Q: What is the target, and where does the binder sit on it?

The target sequence: MNVAIYTDGSCLNNGQPDASAGWAVVIKGDIKTTISGKLPGEKQTNNRAELFGLLKALEWVKNHPEAKAAIYSDSKIAIDGLLGDSQRKANRDIWVDIEQICPDIASQLIIVQHVDREENKEADELARKAANALLIFN

The starting design, an 80-residue minibinder: SALAHAQFIEQIVINSFGLLTPKDQKKFEDGVRALQDTVAQLAKMDEDGDDDPERIGELAARARALRPTLSKGIIETLNQ

This is the structural model for those sequences.
């Protein structure tokens, strides 16, 4: 089963006390589906949302052991960090979770690549919508 | 660990390399072998309990340096 997976994060009012972030995963190919949500926790930043979207994409790949995946993101921090081209200093809690998954799914990853934002529009829109979603407190 | 990360990037390169035709594989086989040899040296050090941080750092850096050119070339060839 072959899929292309696009990930993104978005943060409304980034850098402000009322910042609200969301993430999205768009899966195309032999399976067509989307996953999105609000960024959990108190720390709401764009970079955390982009990394959390990458984490959710990798979790999907782990839960579908028959899948061979191309992973795309318009976040250089996420892609370069995954490929070891940059250091994983910030957001260590998310990176620890990513690092724990990587050995399990390495055989499933064909492509890991940065794409321009223009090629990542659907994921960007879903992440932005998730960042706007009202919290349900019941 | 340095070994686990080097093995991760090696595996991604091998996965994409394996999708090339035998003719196109010849373009990258020396580079892939160099990456495999570098990771094998890290694996040998780990198996032997050889904790030389300078040498481990050199091998890990070599593996990271080999990957981008290989991945870019292989992906470009796959897209042709």
């Amino acid at each position: 089963m072959n899929v292309a997976i696009y990930t993104d994060g978005s943060c409304l009012n980034n850098g402000q006390p009322d910042a609200s972030a969301g993430w999205a995963v768009v899966i195309k190919g032999d399976i067509k589906t989307t996953i999105s949500g609000k960024l959990p926790g108190e720390k709401q930043t764009n970079n955390r949302a982009e990394l959390f979207g990458l984490l959710k994409a990798l979790e999907w790949v782990k839960n579908h052991p028959e899948a061979k995946a191309a992973i795309y993101s318009d976040s250089k921090i996420a892609i370069d960090g995954l490929l070891g081209d940059s250091q994983r200093k910030a957001n260590r809690d998310i990176w620890v979770d990513i690092e724990q998954i990587c050995p399990d799914i390495a055989s499933q990853l064909i492509i890991v690549q940065h794409v321009d934002r223009e090629e990542n529009k659907e994921a960007d829109e879903l992440a932005r919508k998730a960042a706007n979603a009202l919290l349900i407190f019941n | 660990s340095a070994l686990a990360h080097a093995q991760f990037i090696e595996q991604i390169v091998i996965n994409s390399f394996g999708l090339l035709t035998p003719k196109d594989q010849k373009k990258f086989e020396d580079g892939v072998r160099a990456l495999q040899d570098t990771v094998a040296q890290l694996a040998k050090m780990d198996e032997d309990g050889d904790d030389d941080p300078e040498r481990i750092g050199e091998l890990a850096a070599r593996a990271r340096a080999l990957r981008p050119t290989l991945s870019k070339g292989i992906i470009e060839t796959l897209n042709q």

A: The target is an RNase H family protein from Bacillaceae, possibly a single domain of it. The site includes helical residues Leu82, Leu83, Cys102, Ala106 and Ser107, loop residues Gly84, Asp85, Leu109 and Ile110, and a strand beginning at Ile111. The binder faces it with its first and third helices. Every structure and every effect on binding here is computed, with outcomes taken from an interface score rather than an experiment.

Q: The starting design is the reference until a variant outranks it. Binder Asn15, in the first helix, hydrogen-bonds to the backbone of target Ala106, Ser107 and Leu109. What does N15E do?

A: It ranks far worse, with no reliable placement on the target. Glutamate is longer and cannot donate hydrogen bonds as an amide does, which probably breaks the match to that backbone.

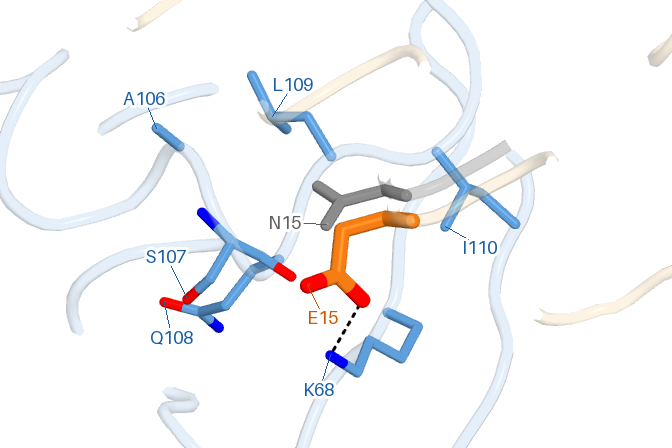
N15E beside target Ala106, Ser107 and Leu109, with the old side chain gray, the new one orange and target residues blue. In every panel, a dashed line is a polar contact in that particular model; the text counts only contacts that most of the models share.

Q: Binder Phe8, also in the first helix, nestles among target Leu82, Cys102, Ala106 and Leu109. How about F8W?

A: The variant is far inferior by the score, and its position is uncertain. Tryptophan's larger ring system may not fit this mostly nonpolar hollow.

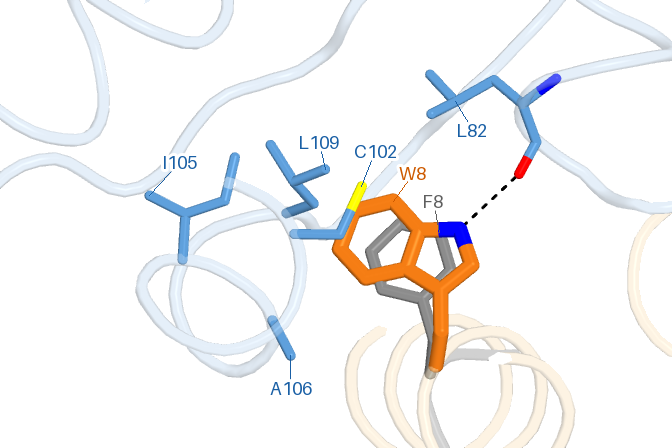
F8W with target Leu82, Cys102, Ala106 and Leu109.

Q: One turn along, binder Ile12 rests against target Leu109. And I12A?

A: That ranks far worse, without a dependable bound arrangement. Alanine is presumably too short to keep the hydrophobic contact.

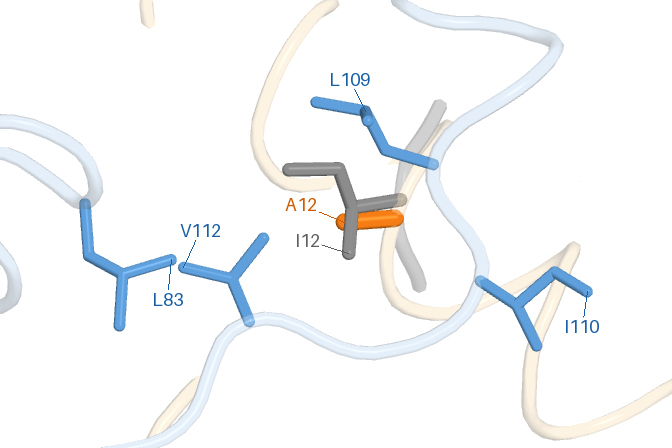
I12A with target Leu83, Leu109, Ile110 and Val112.

Q: In the third helix, binder Arg64 lies against target Gly84. What follows from R64E?

A: It ranks worse. Glu64 still meets Gly84, so the contacts alone do not explain the drop. A negative charge may be unwelcome near target Asp85.

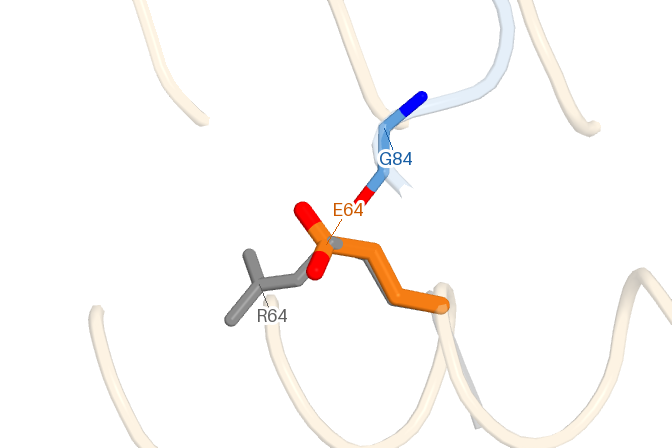
R64E with target Gly84.

Q: F8V + Q11K + R67K alters Phe8 in its hollow, binder Gln11 against target Ala106 and Ser107, and binder Arg67, which touches target Leu83 and forms a salt bridge with Asp85. How does it fare?

A: Far worse by the score, and the complex cannot be modelled with confidence. Valine could leave the hollow underfilled, but the effects of the three changes cannot be separated.

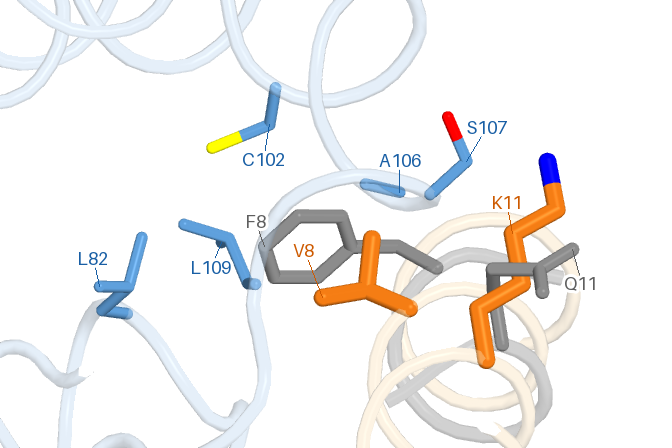
F8V + Q11K with target Leu82, Cys102, Ala106, Ser107 and Leu109.

Q: F8L + I9D + S16A changes Phe8, binder Ile9 against target Leu83, and binder Ser16, which grazes target Ile110. What happens?

A: The variant ranks far worse and has no clear placement. Aspartate beside a nonpolar leucine is a plausible cost, as is losing the aromatic ring, though neither is isolated.

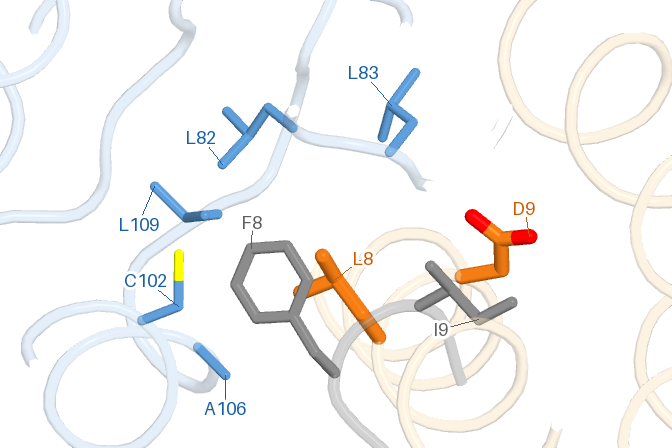
F8L + I9D with target Leu82, Leu83, Cys102, Ala106 and Leu109.

Q: Early in the first helix, binder His5 contacts target Leu83 and Gly84. What about H5N?

A: It ranks better and becomes the reference. Asn5 only brushes target Leu82, Leu83, Gly84 and Arg88, so the contacts offer no clear explanation. A compact amide may suit this spot better than a ring.

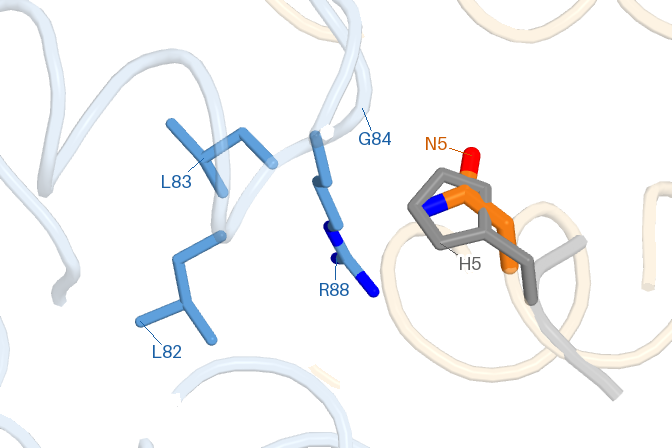
H5N with target Leu82, Leu83, Gly84 and Arg88.

Q: Binder Ile12, Leu19 and Ile75 touch target Leu109, Ile110 and Ile111, respectively. Where does I12M + L19I + I75S land?

A: It is far inferior to the reference, with no trustworthy pose. Reshaping two nonpolar side chains and making another polar may disrupt the hydrophobic surface, but no single change can be blamed.

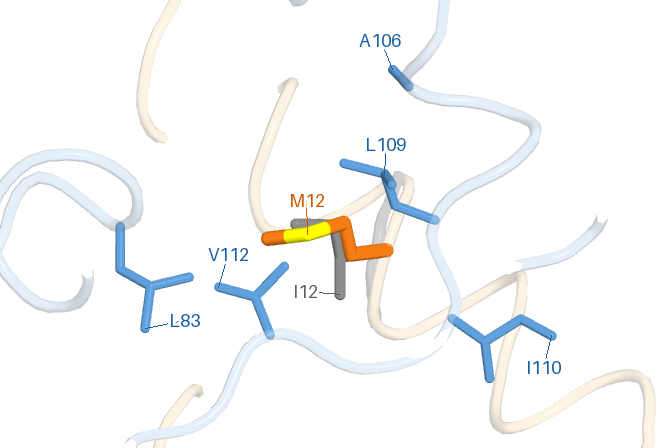
I12M with target Leu83, Leu109, Ile110 and Val112.

Q: N5F + A40E + I75V replaces the lightly touching Asn5, Ile75 against target Ile111, and binder Ala40, a second-helix residue with no lasting target contact. The result?

A: It ranks far worse. Phe5 lies against target Leu83, Gly84 and Arg88, Val75 still reaches Ile111, and Glu40 makes no stable contact. The cause is unresolved, but added contact evidently need not improve the score.

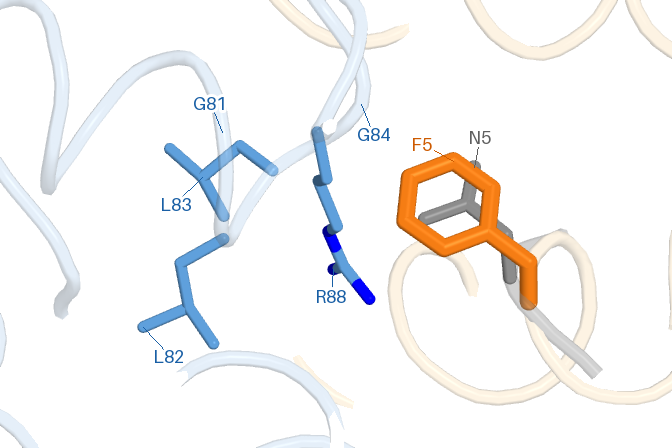
N5F with target Leu83, Gly84 and Arg88.

Q: What does I12V do, where Ile12 meets target Leu109?

A: By the score it is far inferior. Val12 only skims target Leu109, Ile110 and Val112. Losing a single carbon apparently loosens the fit, consistent with the alanine result.

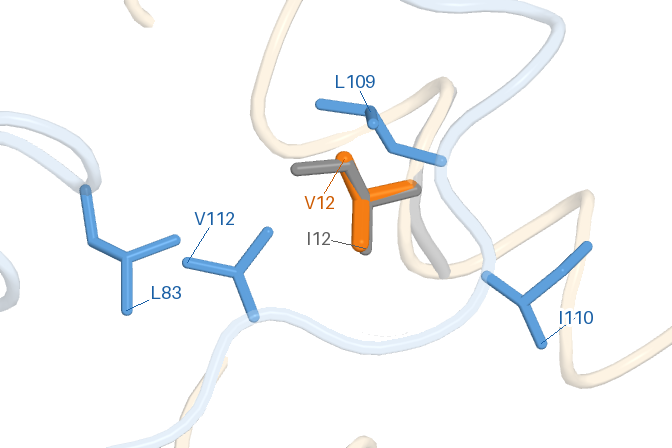
I12V with target Leu83, Leu109, Ile110 and Val112.

Q: And F8N, in the hollow around target Leu82 and Leu109?

A: The variant ranks far worse, and its docking is unreliable. A small polar amide probably cannot replace the ring's nonpolar surface.

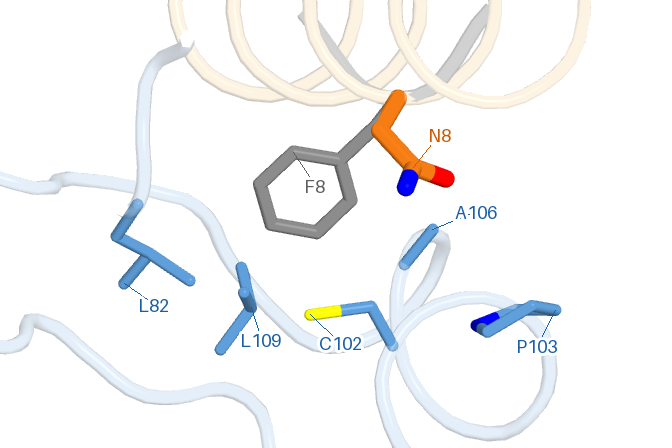
F8N with target Leu82, Cys102, Ala106 and Leu109.

Q: Binder Ser16 has just a glancing contact with target Ile110. How does S16D compare?

A: It ranks far worse, with no settled position on the target. Even a light contact may leave too little room or water for a charged group beside a hydrophobic residue.

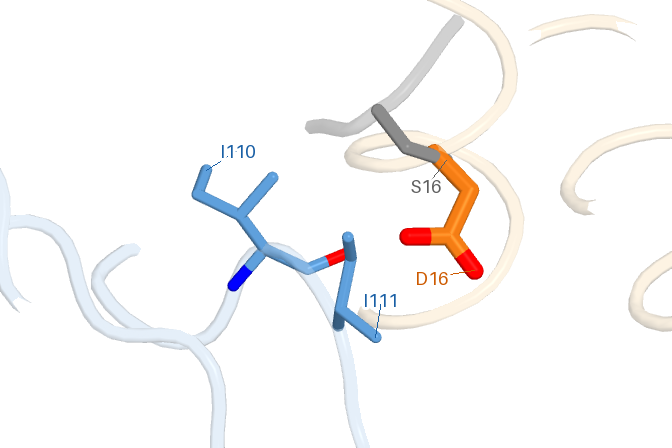
S16D with target Ile110 and Ile111.

Q: In G18A + E54K + R64Q, Arg64 touches target Gly84, while binder Gly18 in the first helix and Glu54 in the third have no persistent target contact. What comes of it?

A: This variant is superior by the score, and all three changes enter the reference. Gln64 hydrogen-bonds to the backbone of target Leu83, while Ala18 and Lys54 stay out of steady contact. The new bond may help, as may alanine's preference for helices, but the credit cannot be assigned.

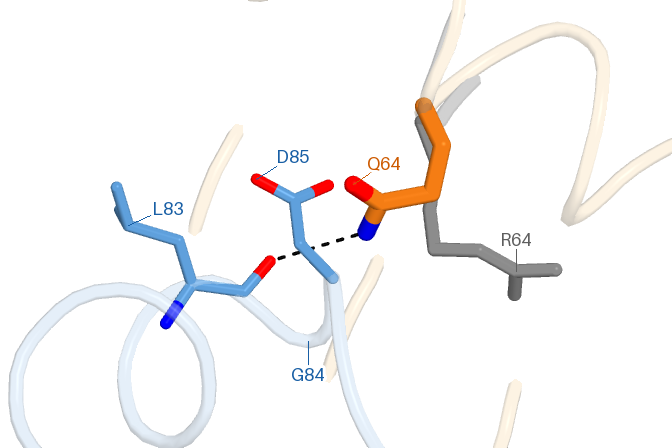
R64Q with target Leu83, Gly84 and Asp85.

Q: What about I12W, at the contact with target Leu109?

A: It ranks far worse and yields no convincing complex. Since smaller residues also lose here, the space seems closely matched to isoleucine.

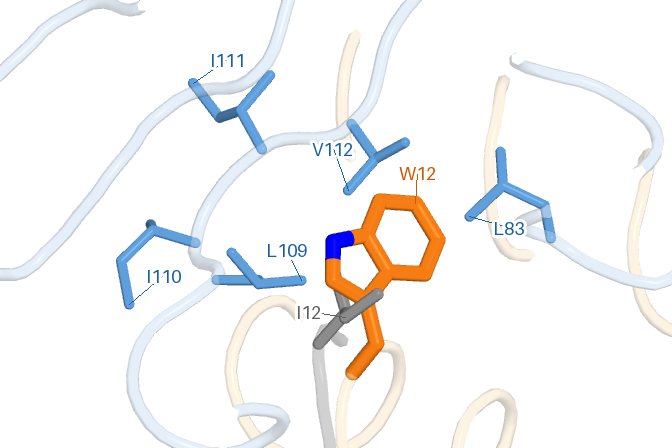
I12W with target Leu109, Ile110, Ile111 and Val112.

Q: Binder Asn15 keeps its bonds to the backbone of target Ala106, Ser107 and Leu109, and touches Ser107 and Ile110. What does N15D give?

A: A far inferior score and an uncertain placement. Aspartate has nearly asparagine's shape, so the likely problem is trading a hydrogen-bond donor for a negative charge near backbone carbonyls. That fits glutamate's result too.

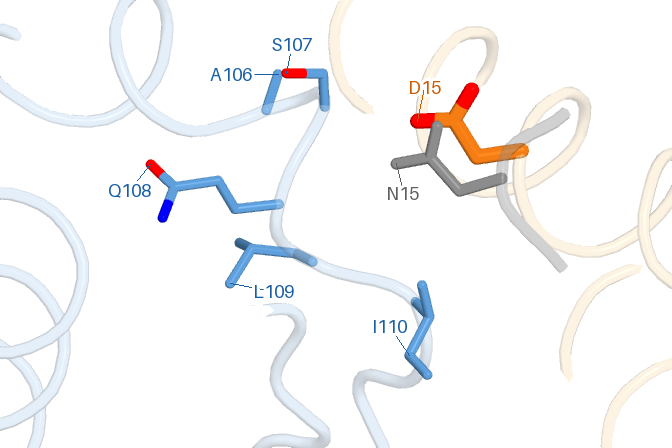
N15D with target Ala106, Ser107, Leu109 and Ile110.

Q: N5D + F8A + N15I replaces Asn5 near target Leu83, Phe8 in the hollow and Asn15 along the target backbone. How does that rank?

A: Far worse, with no credible bound pose. Alanine lacks the ring and isoleucine's side chain cannot hydrogen-bond. Either could matter, as could the new charge at position 5.

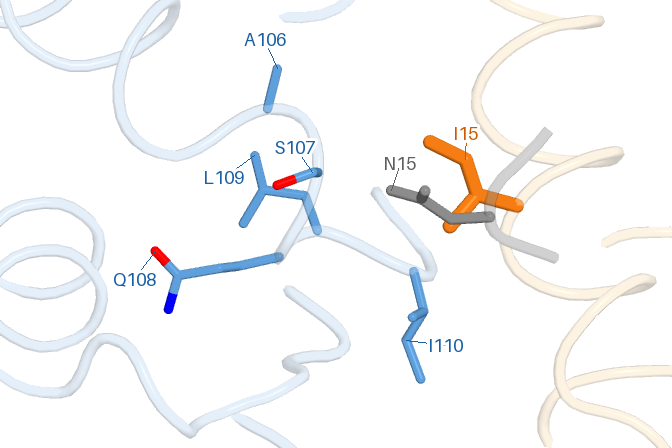
N15I with target Ala106, Ser107, Leu109 and Ile110.

Q: Binder Gln64 bonds to the backbone of target Leu83. What is the effect of Q64D?

A: The variant ranks far worse. Asp64 loses that bond and only grazes Leu83. It is shorter, lacks a side-chain donor and, like glutamate earlier, may be repelled by target Asp85.

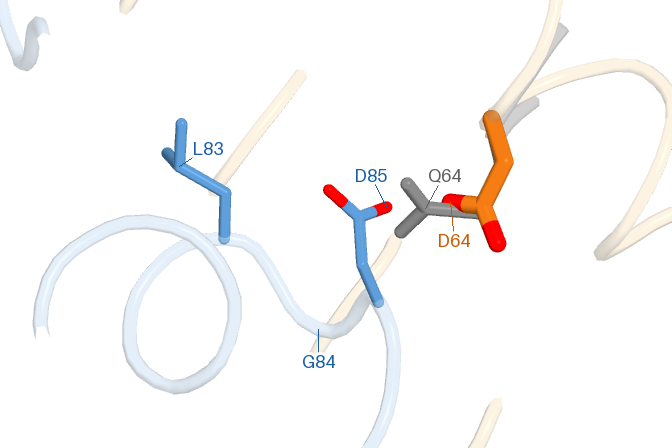
Q64D with target Leu83, Gly84 and Asp85.

Q: Binder Pro68, in the third helix, has no regular contact with the target. And P68R?

A: It ranks better and is carried forward. Arg68 forms a salt bridge with target Asp85. Binder Asn5 also gains a hydrogen bond to the backbone of target Leu83, and Gln64 gains one to that of Gly84. Charge pairing probably helps, and removing proline may let the helix sit more favorably.

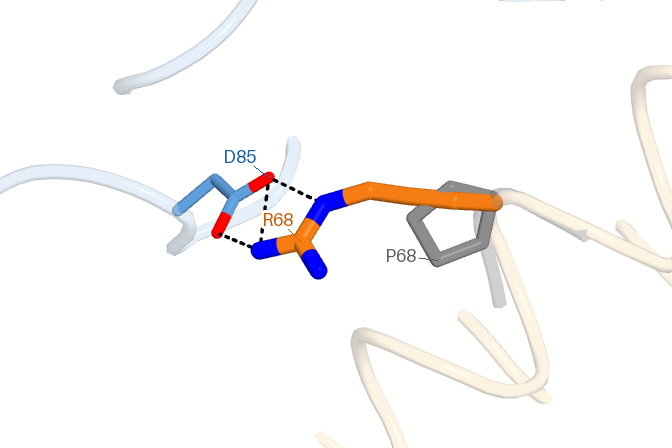
P68R with target Asp85.

Q: Which design is best overall?

A: The one carrying H5N + G18A + E54K + R64Q + P68R. It ranks far better than the start, and its interface is predicted with confidence.

Its sequence: SALANAQFIEQIVINSFALLTPKDQKKFEDGVRALQDTVAQLAKMDEDGDDDPKRIGELAARAQALRRTLSKGIIETLNQ

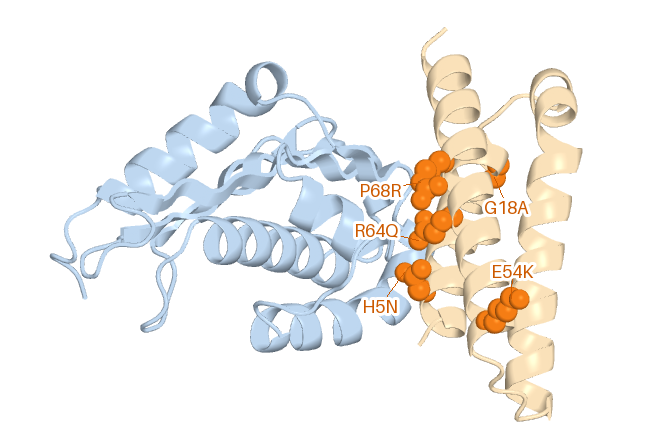
The final complex, with the target pale blue, the binder pale orange and side chains that differ from the start as orange spheres.

Q: What does this target want from a binder?

A: The predictions favor a closely fitted nonpolar center on the first helix: Phe8 among target Leu82, Cys102, Ala106 and Leu109, and Ile12 against Leu109. Binder Ile9, Gln11, Leu19 and Ile75 extend the contact, though none is tested alone.

Around that center, they favor neutral amides that bond to the target's backbone: Asn15 at Ala106, Ser107 and Leu109, and Asn5 and Gln64 at Leu83 and Gly84. Binder Arg67 and Arg68 supply positive partners for target Asp85.

They disfavor larger or smaller replacements at binder positions 8 and 12, and acidic side chains at positions 15, 16 and 64.